User: A phenylalanine sits among glutamates and glutamines on a mostly helical patch of my target, a response regulator receiver protein from Magnetobacterium. I have a nanobody design for that patch.

Target sequence: MATKQMFVCCRKAIYQQLSLILKEYNKQIEVRYFGRTLELEEAIQRHEECCMLMLDSLMEKRPIFEFAKQLKQDCPDINTLLLVSSDATKDELVEVIEAKAVCGVLLIPFTSSQVEAYMTRICGVVNEETETPLHIKKIVTKK

Starting nanobody: QVQLVESGGGLVQPGRSLRLSCAASGYTIEFGPSAWYRQAPGKQRELVASILFSGKTDYADSVKGRFTISRDNGKNTVYLQMNSLKPEDTAVYYCNVGFEEYWGQGTQVTVSS

Predicted structure:
Amino acid sequence: MATKQMFVCCRKAIYQQLSLILKEYNKQIEVRYFGRTLELEEAIQRHEECCMLMLDSLMEKRPIFEFAKQLKQDCPDINTLLLVSSDATKDELVEVIEAKAVCGVLLIPFTSSQVEAYMTRICGVVNEETETPLHIKKIVTKK
Amino acid sequence: QVQLVESGGGLVQPGRSLRLSCAASGYTIEFGPSAWYRQAPGKQRELVASILFSGKTDYADSVKGRFTISRDNGKNTVYLQMNSLKPEDTAVYYCNVGFEEYWGQGTQVTVSS
């Protein structure tokens, strides 16, 4: 079974943070980083597939919300996780959610737990290192 | 529903120019890729020119310097300006959008004396 491929199209500083989290998945996921939307478009044009596309809404000052909406129309099987700043307008977010263009929205800044939840939900993979986390535990209350 | 309507084809003499238009409805040209393809009798359809959401253009070697793809987002229309036409440019030209998802019905271009 081939390793799942994941696409990340975002500003370099965001990828630096993401790559630290994503490297815990290196046995299950091959991550492709696109520093420019042009490179992402070329991969999609070649029919390259991914289990998830992490897409930075502030990439290159382009209308990424509209691009994501139309991309889902063009590629109905694509699973986009849209990275947004806290400054994103409510109207922009509502439009992409109502169009069902994205599988989720991730606020910047984000935590490893938030990213890991989407990795499980969208790509169906789990962090094999969760049993030895650096100061992060799942707390389960049980009698 | 996506619809693409090509126009601007015809019969012209070698060395002349034509401008093809592709008006889109149900698809926003600005927010995705567009391309022109052509198919001559007995040949496979080939990419002529493309323009991506990012604005990057690309051209087949046989048309570089003679053909220009552009778009007018206000009219939701993609253009192919074809200069210095040669008999070997004779083909049906097709508009495409959405990473090969949507196609027009094509417009004939014939370059002949």
């Amino acid at each position: 079974m081939a390793t799942k491929q994941m696409f990340v199209c975002c500003r370099k500083a965001i990828y630096q943070q993401l790559s630290l989290i994503l490297k815990e998945y290196n046995k299950q996921i091959e991550v492709r980083y696109f520093g420019r939307t042009l490179e992402l478009e070329e991969a999609i044009q070649r029919h390259e597939e991914c289990c998830m596309l992490m897409l930075d809404s502030l990439m290159e000052k382009r209308p990424i919300f509209e691009f994501a909406k139309q991309l889902k129309q063009d590629c109905p099987d694509i699973n986009t996780l849209l990275l947004v700043s806290s400054d994103a307008t409510k109207d922009e977010l509502v439009e992409v959610i109502e169009a069902k263009a994205v599988c989720g929205v991730l606020l910047i800044p984000f935590t490893s737990s938030q990213v890991e939840a989407y990795m499980t939900r969208i790509c169906g993979v789990v962090n094999e290192e969760t049993e030895t986390p650096l100061h992060i535990k799942k707390i389960v209350t049980k009698k | 529903q996506v619809q693409l309507v090509e126009s601007g084809g015809g019969l012209v003499q070698p060395g002349r120019s034509l401008r093809l238009s592709c008006a889109a409805s149900g698809y926003t040209i600005e927010f995705g890729p567009s391309a022109w393809y052509r198919q001559a009798p007995g040949k496979q359809r080939e990419l002529v020119a493309s323009i991506l959401f990012s604005g990057k253009t690309d051209y087949a070697d046989s048309v570089k310097g003679r053909f220009t793809i552009s778009r007018d987002n206000g009219k939701n229309t993609v253009y192919l300006q074809m200069n210095s036409l040669k008999p070997e440019d004779t083909a049906v030209y097709y508009c495409n959008v959405g990473f090969e998802e949507y196609w027009g019905q094509g417009t004939q271009v014939t370059v002949s004396s």

How do they meet?

Advisor: The structures, and every effect on binding described here, are computed rather than measured. Numbering runs sequentially along each chain, without an antibody scheme. The binder's CDR1 loop lies against target Pro63, Glu66, Gln70 and Asp74. CDR2 reaches that phenylalanine, Phe67, and the target surface around Leu38 and Glu41, while CDR3 meets target Ile44 and Gln45. Each candidate is compared with the baseline, the best design so far.

User: Does Y27W strengthen or weaken the complex?

Advisor: Binder Tyr27 rests on target Gln70 and hydrogen-bonds to Asp74. The change is predicted to weaken the complex, so tyrosine stays. No reliable pose emerges, but tryptophan is bulkier and lacks the hydroxyl that may suit the aspartate.

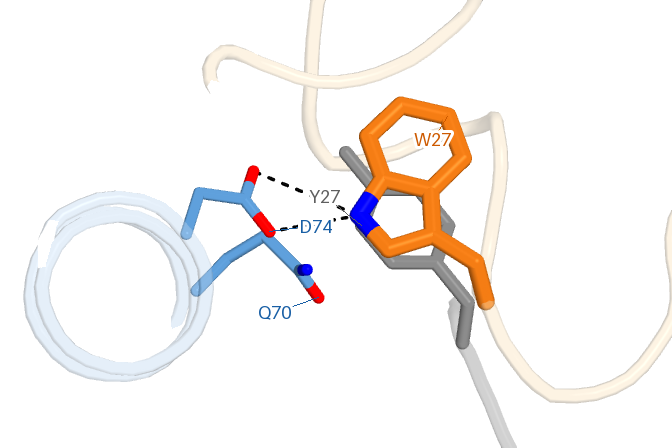
Y27W beside target Gln70 and Asp74, with the old side chain gray, the new one orange and target residues blue. Only one of the repeated predictions is pictured each time, with dashes for its possible hydrogen bonds; some don't hold up in repeat predictions, and the text doesn't count them.

User: Is the F53Y variant predicted to bind more weakly than the baseline, or more strongly?

Advisor: Binder Phe53 nestles against target Glu41, Arg62, Pro63 and Phe67, with a backbone hydrogen bond to Glu41. Weaker binding is expected, and phenylalanine remains. The candidate's placement is uncertain; perhaps this partly nonpolar hollow cannot accommodate an added hydroxyl.

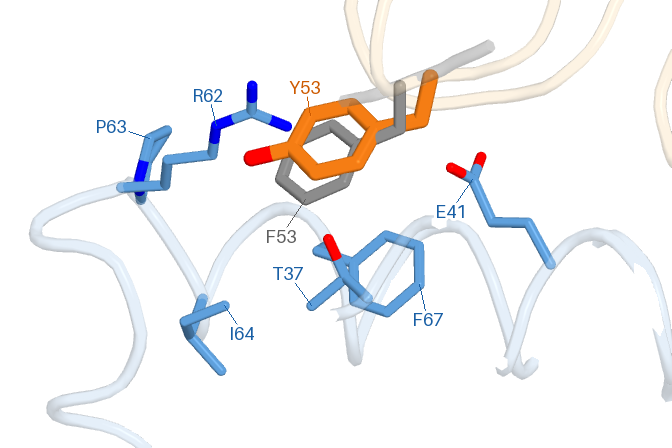
F53Y among target Glu41, Arg62, Pro63 and Phe67.

User: Which direction does binding move with L52Y?

Advisor: Binder Leu52 touches target Glu41. Predicted binding moves upward, making this the baseline. Tyr52 spreads across target Leu38, Glu41 and Glu42, while binder Phe53 gains target Ile64 and binder Phe99 gains target Leu71. The broader packing apparently outweighs some losses: binder Ser54 gives up its Leu38 contact and a hydrogen bond to Glu41, and binder Lys56 loses its salt bridge to Glu42.

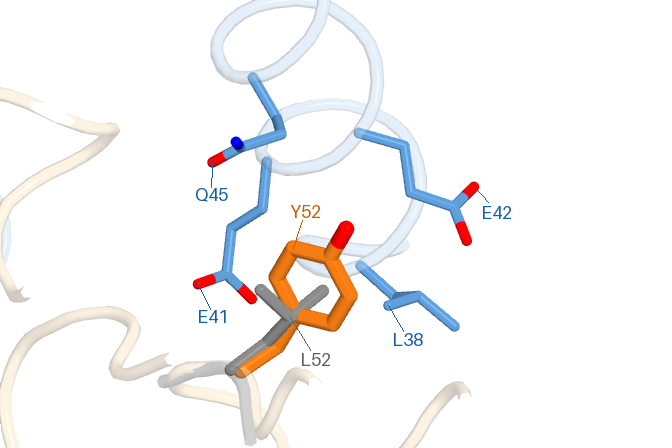
L52Y with target Leu38, Glu41, Glu42 and Gln45.

User: Estimate whether F31R+G98S improves, impairs or maintains binding.

Advisor: Binder Phe31 lies on target Pro63 and Glu66, and binder Gly98 grazes target Asp74. The pair is predicted to impair binding severely and is dropped. There is no dependable pose. Losing the ring against proline or crowding the glycine's position could each be responsible.

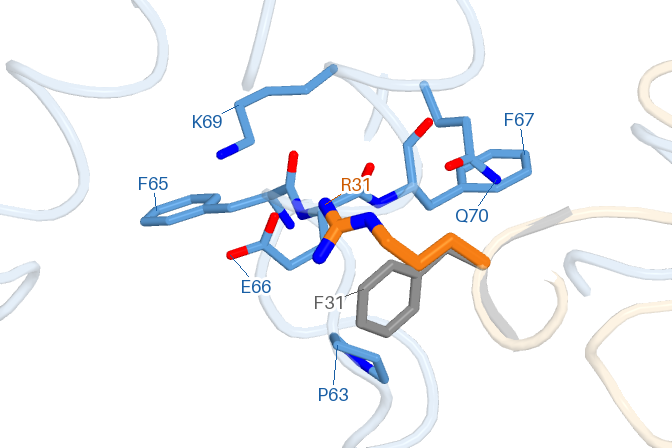
F31R laid onto the earlier design's pose, near target Pro63, Glu66 and Gln70.

User: Hypothetically, would K56S make this binder worse or better?

Advisor: Binder Lys56 now touches only target Leu38. The prediction is better, so K56S joins the baseline. Ser56 keeps the same contact, leaving the gain unexplained by contacts alone. Possibly a long, flexible lysine offers little once its salt bridge is gone.

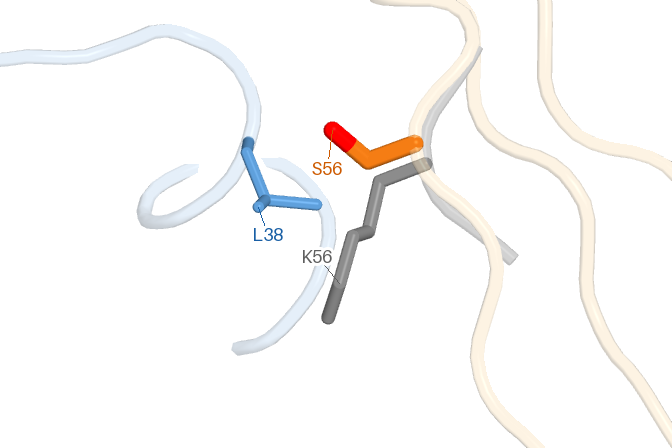
K56S next to target Leu38.

User: Does E101R strengthen or weaken the complex?

Advisor: Binder Glu101 only brushes target Asp74. The change strengthens the modelled complex and is carried forward. Arg101 hydrogen-bonds to the backbone of target Gln73 and lies along Asp74 and Pro76, while binder Phe31 picks up target Gln70. Replacing a negative charge with a positive one beside an aspartate plausibly turns repulsion into attraction.

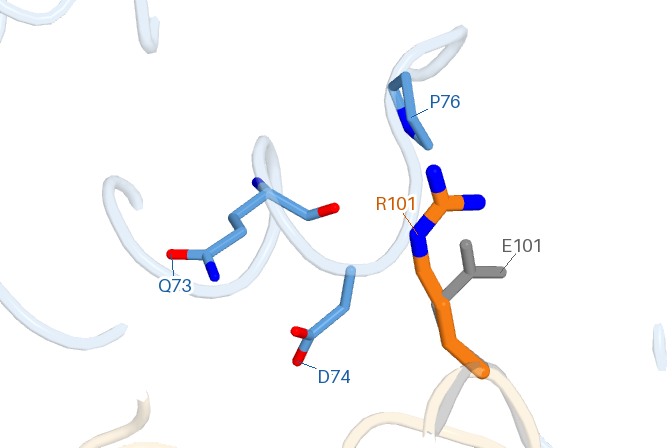
E101R with target Gln73, Asp74 and Pro76.

User: Would G98H be expected to bind more weakly than the baseline, or more strongly?

Advisor: Binder Gly98 makes only glancing contact with target Asp74. Much weaker binding is predicted, so glycine stays. The candidate cannot be placed with confidence. A ring may not fit here, or the loop may need glycine's backbone freedom.

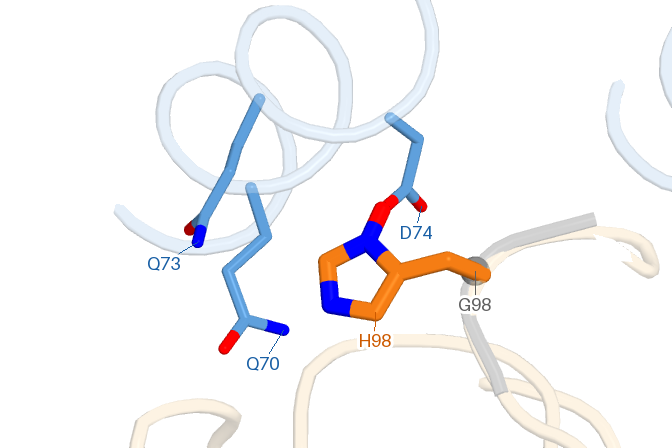
G98H near target Gln70, Gln73 and Asp74.

User: Which way does binding move with G26V?

Advisor: Binder Gly26 scarcely reaches target Gln73. Computed binding stays about flat, and the baseline is unchanged. Val26 finds no lasting target contact, which suggests that a side chain at this edge has little to engage.

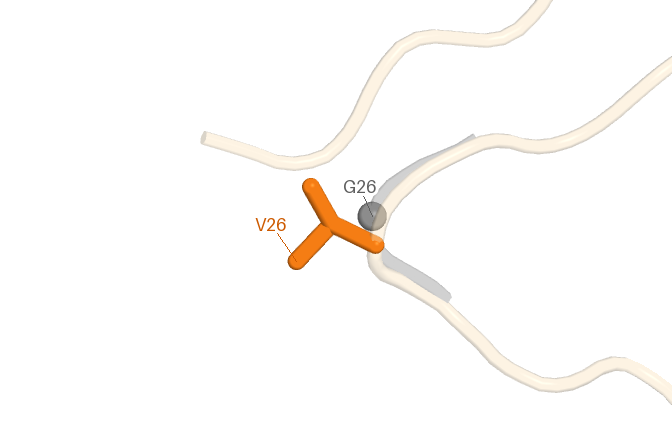
G26V, with no target residue close enough to be drawn.

User: Is R101G likely to improve, impair or maintain binding?

Advisor: Binder Arg101 bonds to the backbone of target Gln73 and touches Asp74 and Pro76. Removing it is expected to impair binding, so arginine is kept. Gly101 has no steady partner. Binder Tyr52 and Phe99 gain contacts, but binder Tyr27, Tyr37 and Glu100 lose some. Since glycine also lacks the original negative charge, arginine seems to contribute more than relief from repulsion.

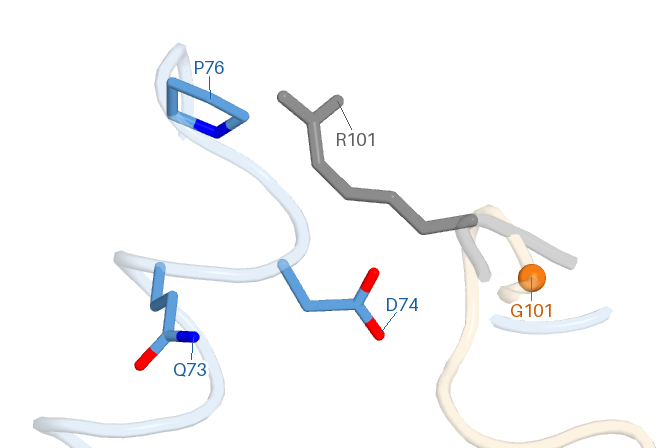
R101G beside target Gln73, Asp74 and Pro76.

User: Would G32R make the binder worse or better?

Advisor: Binder Gly32 lightly touches target Glu41 and Gln70. The prediction is far worse, and the change is discarded. Arg32 contacts target Gln70, hydrogen-bonds to Gln73 and forms a salt bridge with Asp74, yet binder Tyr27 and Thr28 lose their hold on Gln70. The attractive new bonds probably displace a more valuable CDR1 arrangement.

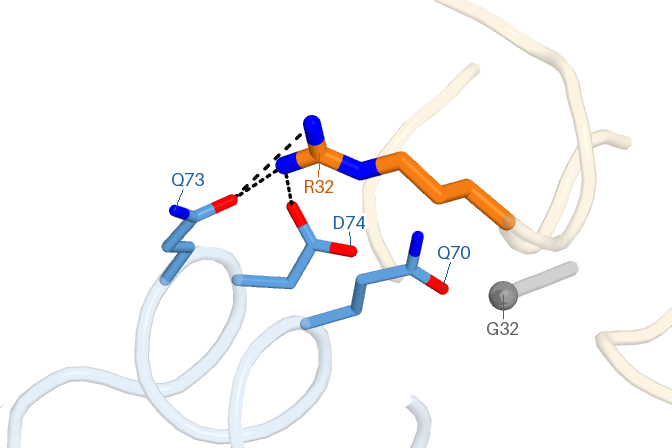
G32R with target Gln70, Gln73 and Asp74.

User: Does F31R+G98R strengthen or weaken the complex?

Advisor: Binder Phe31 covers target Pro63, Glu66 and Gln70, while binder Gly98 skims target Asp74. The pair greatly weakens the predicted complex, so the baseline holds. No trustworthy pose results, and neither change can be blamed alone. Nearby acidic residues are evidently no guarantee that arginines will fit.

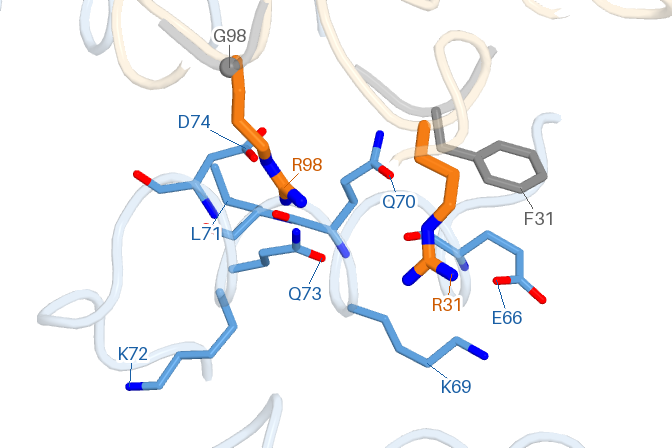
F31R+G98R laid onto the earlier design's pose, near target Glu66, Gln70 and Asp74.

User: Is Y52W+F99V predicted to bind more weakly or more strongly?

Advisor: Binder Tyr52 sits on target Leu38 and Glu41; binder Phe99 sits on target Glu41, Ile44, Gln45 and Leu71. Far weaker binding is expected, and neither change is kept. Trp52 adds target Glu42 and Gln45, but Val99 retains only Ile44 and Gln45, and binder Tyr27 and Glu100 lose contacts too. Valine may underfill the ring's space, although tryptophan's bulk could also disturb the fit.

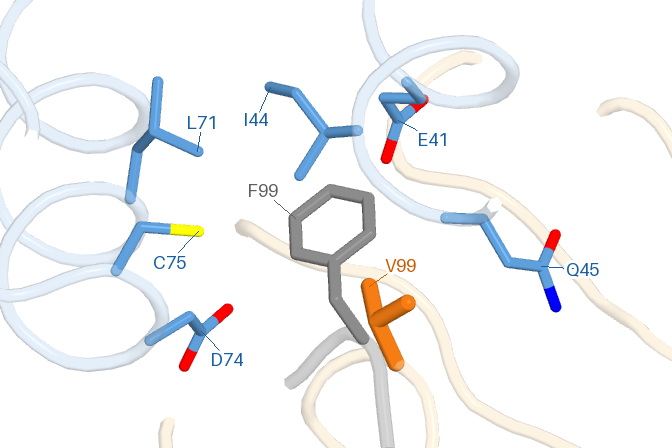
F99V among target Glu41, Ile44, Gln45 and Leu71.

User: Which direction does binding take with F31Y+P33R?

Advisor: Binder Phe31 contacts target Pro63, Glu66 and Gln70, whereas binder Pro33 hardly meets target Glu41 and Asp74. Predicted binding rises, and both changes enter the baseline. Tyr31 preserves the ring's contacts, and Arg33 lies against target Gln45 and hydrogen-bonds to it. Among other shifts, binder Glu100 also bonds to Gln45, while binder Tyr27 loses its bond to target Gln70. Better polar pairing around Gln45 may explain the gain, but neither change is tested alone.

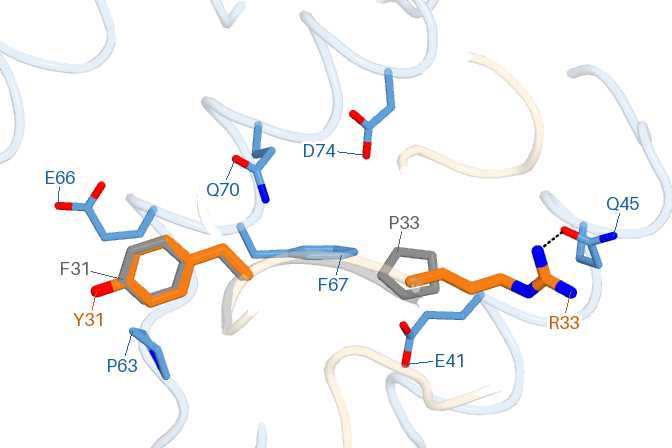
F31Y+P33R with target Gln45, Pro63, Glu66 and Gln70.

User: Estimate whether G98M improves, impairs or maintains binding.

Advisor: Binder Gly98 is just within reach of target Asp74. Methionine sharply impairs computed binding and is rejected. It presses on target Gln73 and Asp74, while binder Ser54 loses its contact with target Leu38 and its backbone bond to Glu41. Bulk here may shift the binder enough to loosen CDR2.

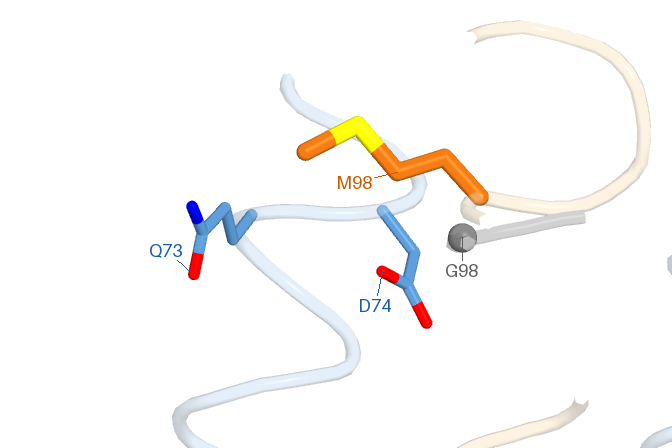
G98M beside target Gln73 and Asp74.

User: Hypothetically, would G98A be worse or better?

Advisor: Again the starting point is binder Gly98 grazing target Asp74. Alanine is predicted to be worse, so glycine remains. Ala98 rests on Asp74 and binder Tyr52 gains target Glu42, but binder Ser54 loses target Leu38. The penalty is smaller than with histidine or methionine, consistent with a space where even a methyl group is costly.

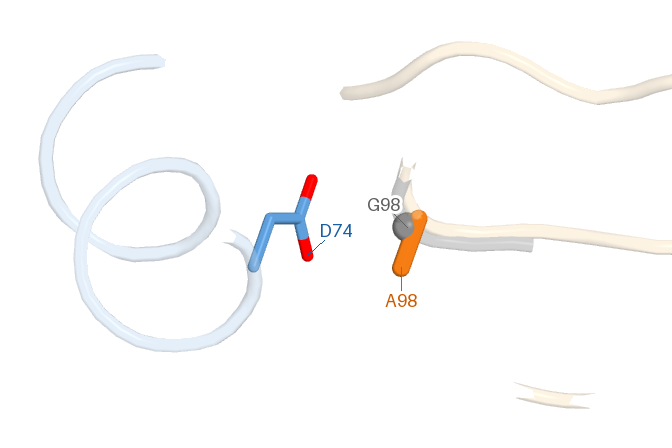
G98A next to target Asp74.

User: Does R33H+F53E strengthen or weaken the complex?

Advisor: Binder Arg33 bonds to target Gln45, and binder Phe53 is surrounded by target Thr37, Glu41, Arg62, Pro63, Ile64 and Phe67. The modelled complex is much weaker, leaving the baseline as it is. Without a credible pose, the cause is conjecture: glutamate would bring charge into a partly nonpolar hollow beside Glu41, and histidine may fall short of Gln45.

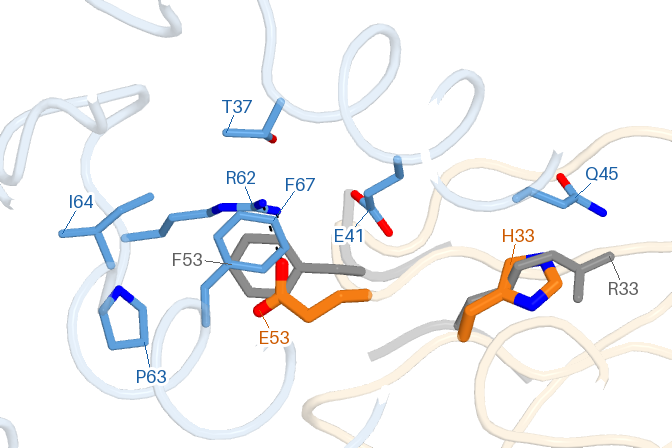
R33H+F53E with target Glu41, Gln45, Pro63, Ile64 and Phe67.

User: Would S54I be expected to bind more weakly than the baseline, or more strongly?

Advisor: Binder Ser54 touches target Leu38 and makes backbone hydrogen bonds with Glu41 and Arg62. Probably neither: predicted binding is roughly equal, and serine stays. Ile54 simply leans on target Arg62, so the new packing may offset the lost contacts.

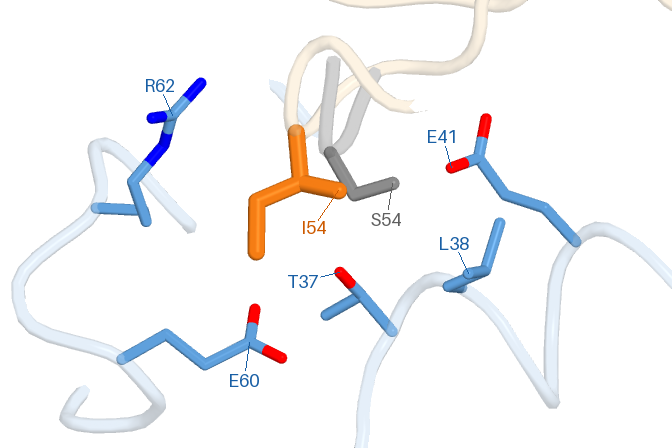
S54I near target Leu38, Glu41 and Arg62.

User: Which design comes out best overall?

Advisor: The one carrying F31Y+P33R+L52Y+K56S+E101R. It is predicted to bind far better than the starting nanobody, and its interface is modelled with confidence.

Final sequence: QVQLVESGGGLVQPGRSLRLSCAASGYTIEYGRSAWYRQAPGKQRELVASIYFSGSTDYADSVKGRFTISRDNGKNTVYLQMNSLKPEDTAVYYCNVGFERYWGQGTQVTVSS

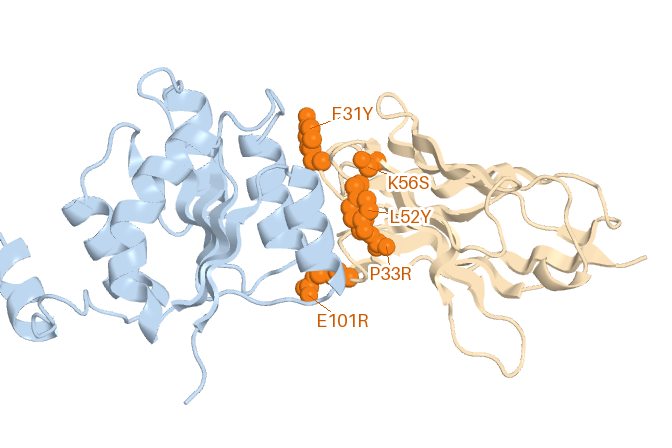
The whole final complex, with the target pale blue, the binder pale orange and side chains that differ from the start as orange spheres.

User: What does this target want from a binder?

Advisor: The predictions favor aromatic rings across all three binder loops: Tyr27 against target Gln70 and Asp74, phenylalanine or tyrosine at 31 over target Pro63, Tyr52 across target Leu38 and Glu41, Phe53 in the hollow by target Phe67, and Phe99 against target Ile44. The evidence for positions 31 and 99 comes only from paired changes.

Around these rings, they favor binder Arg101 near target Asp74, serine over lysine at binder position 56, and binder Arg33 reaching target Gln45, at least together with Tyr31. Binder positions 26 and 54 each tolerate the branched, nonpolar replacement tried.

They argue against adding a side chain at binder Gly98, enlarging Tyr27, making Phe53 more polar, or putting arginine at binder position 32, where a new salt bridge comes with the loss of existing contacts to target Gln70.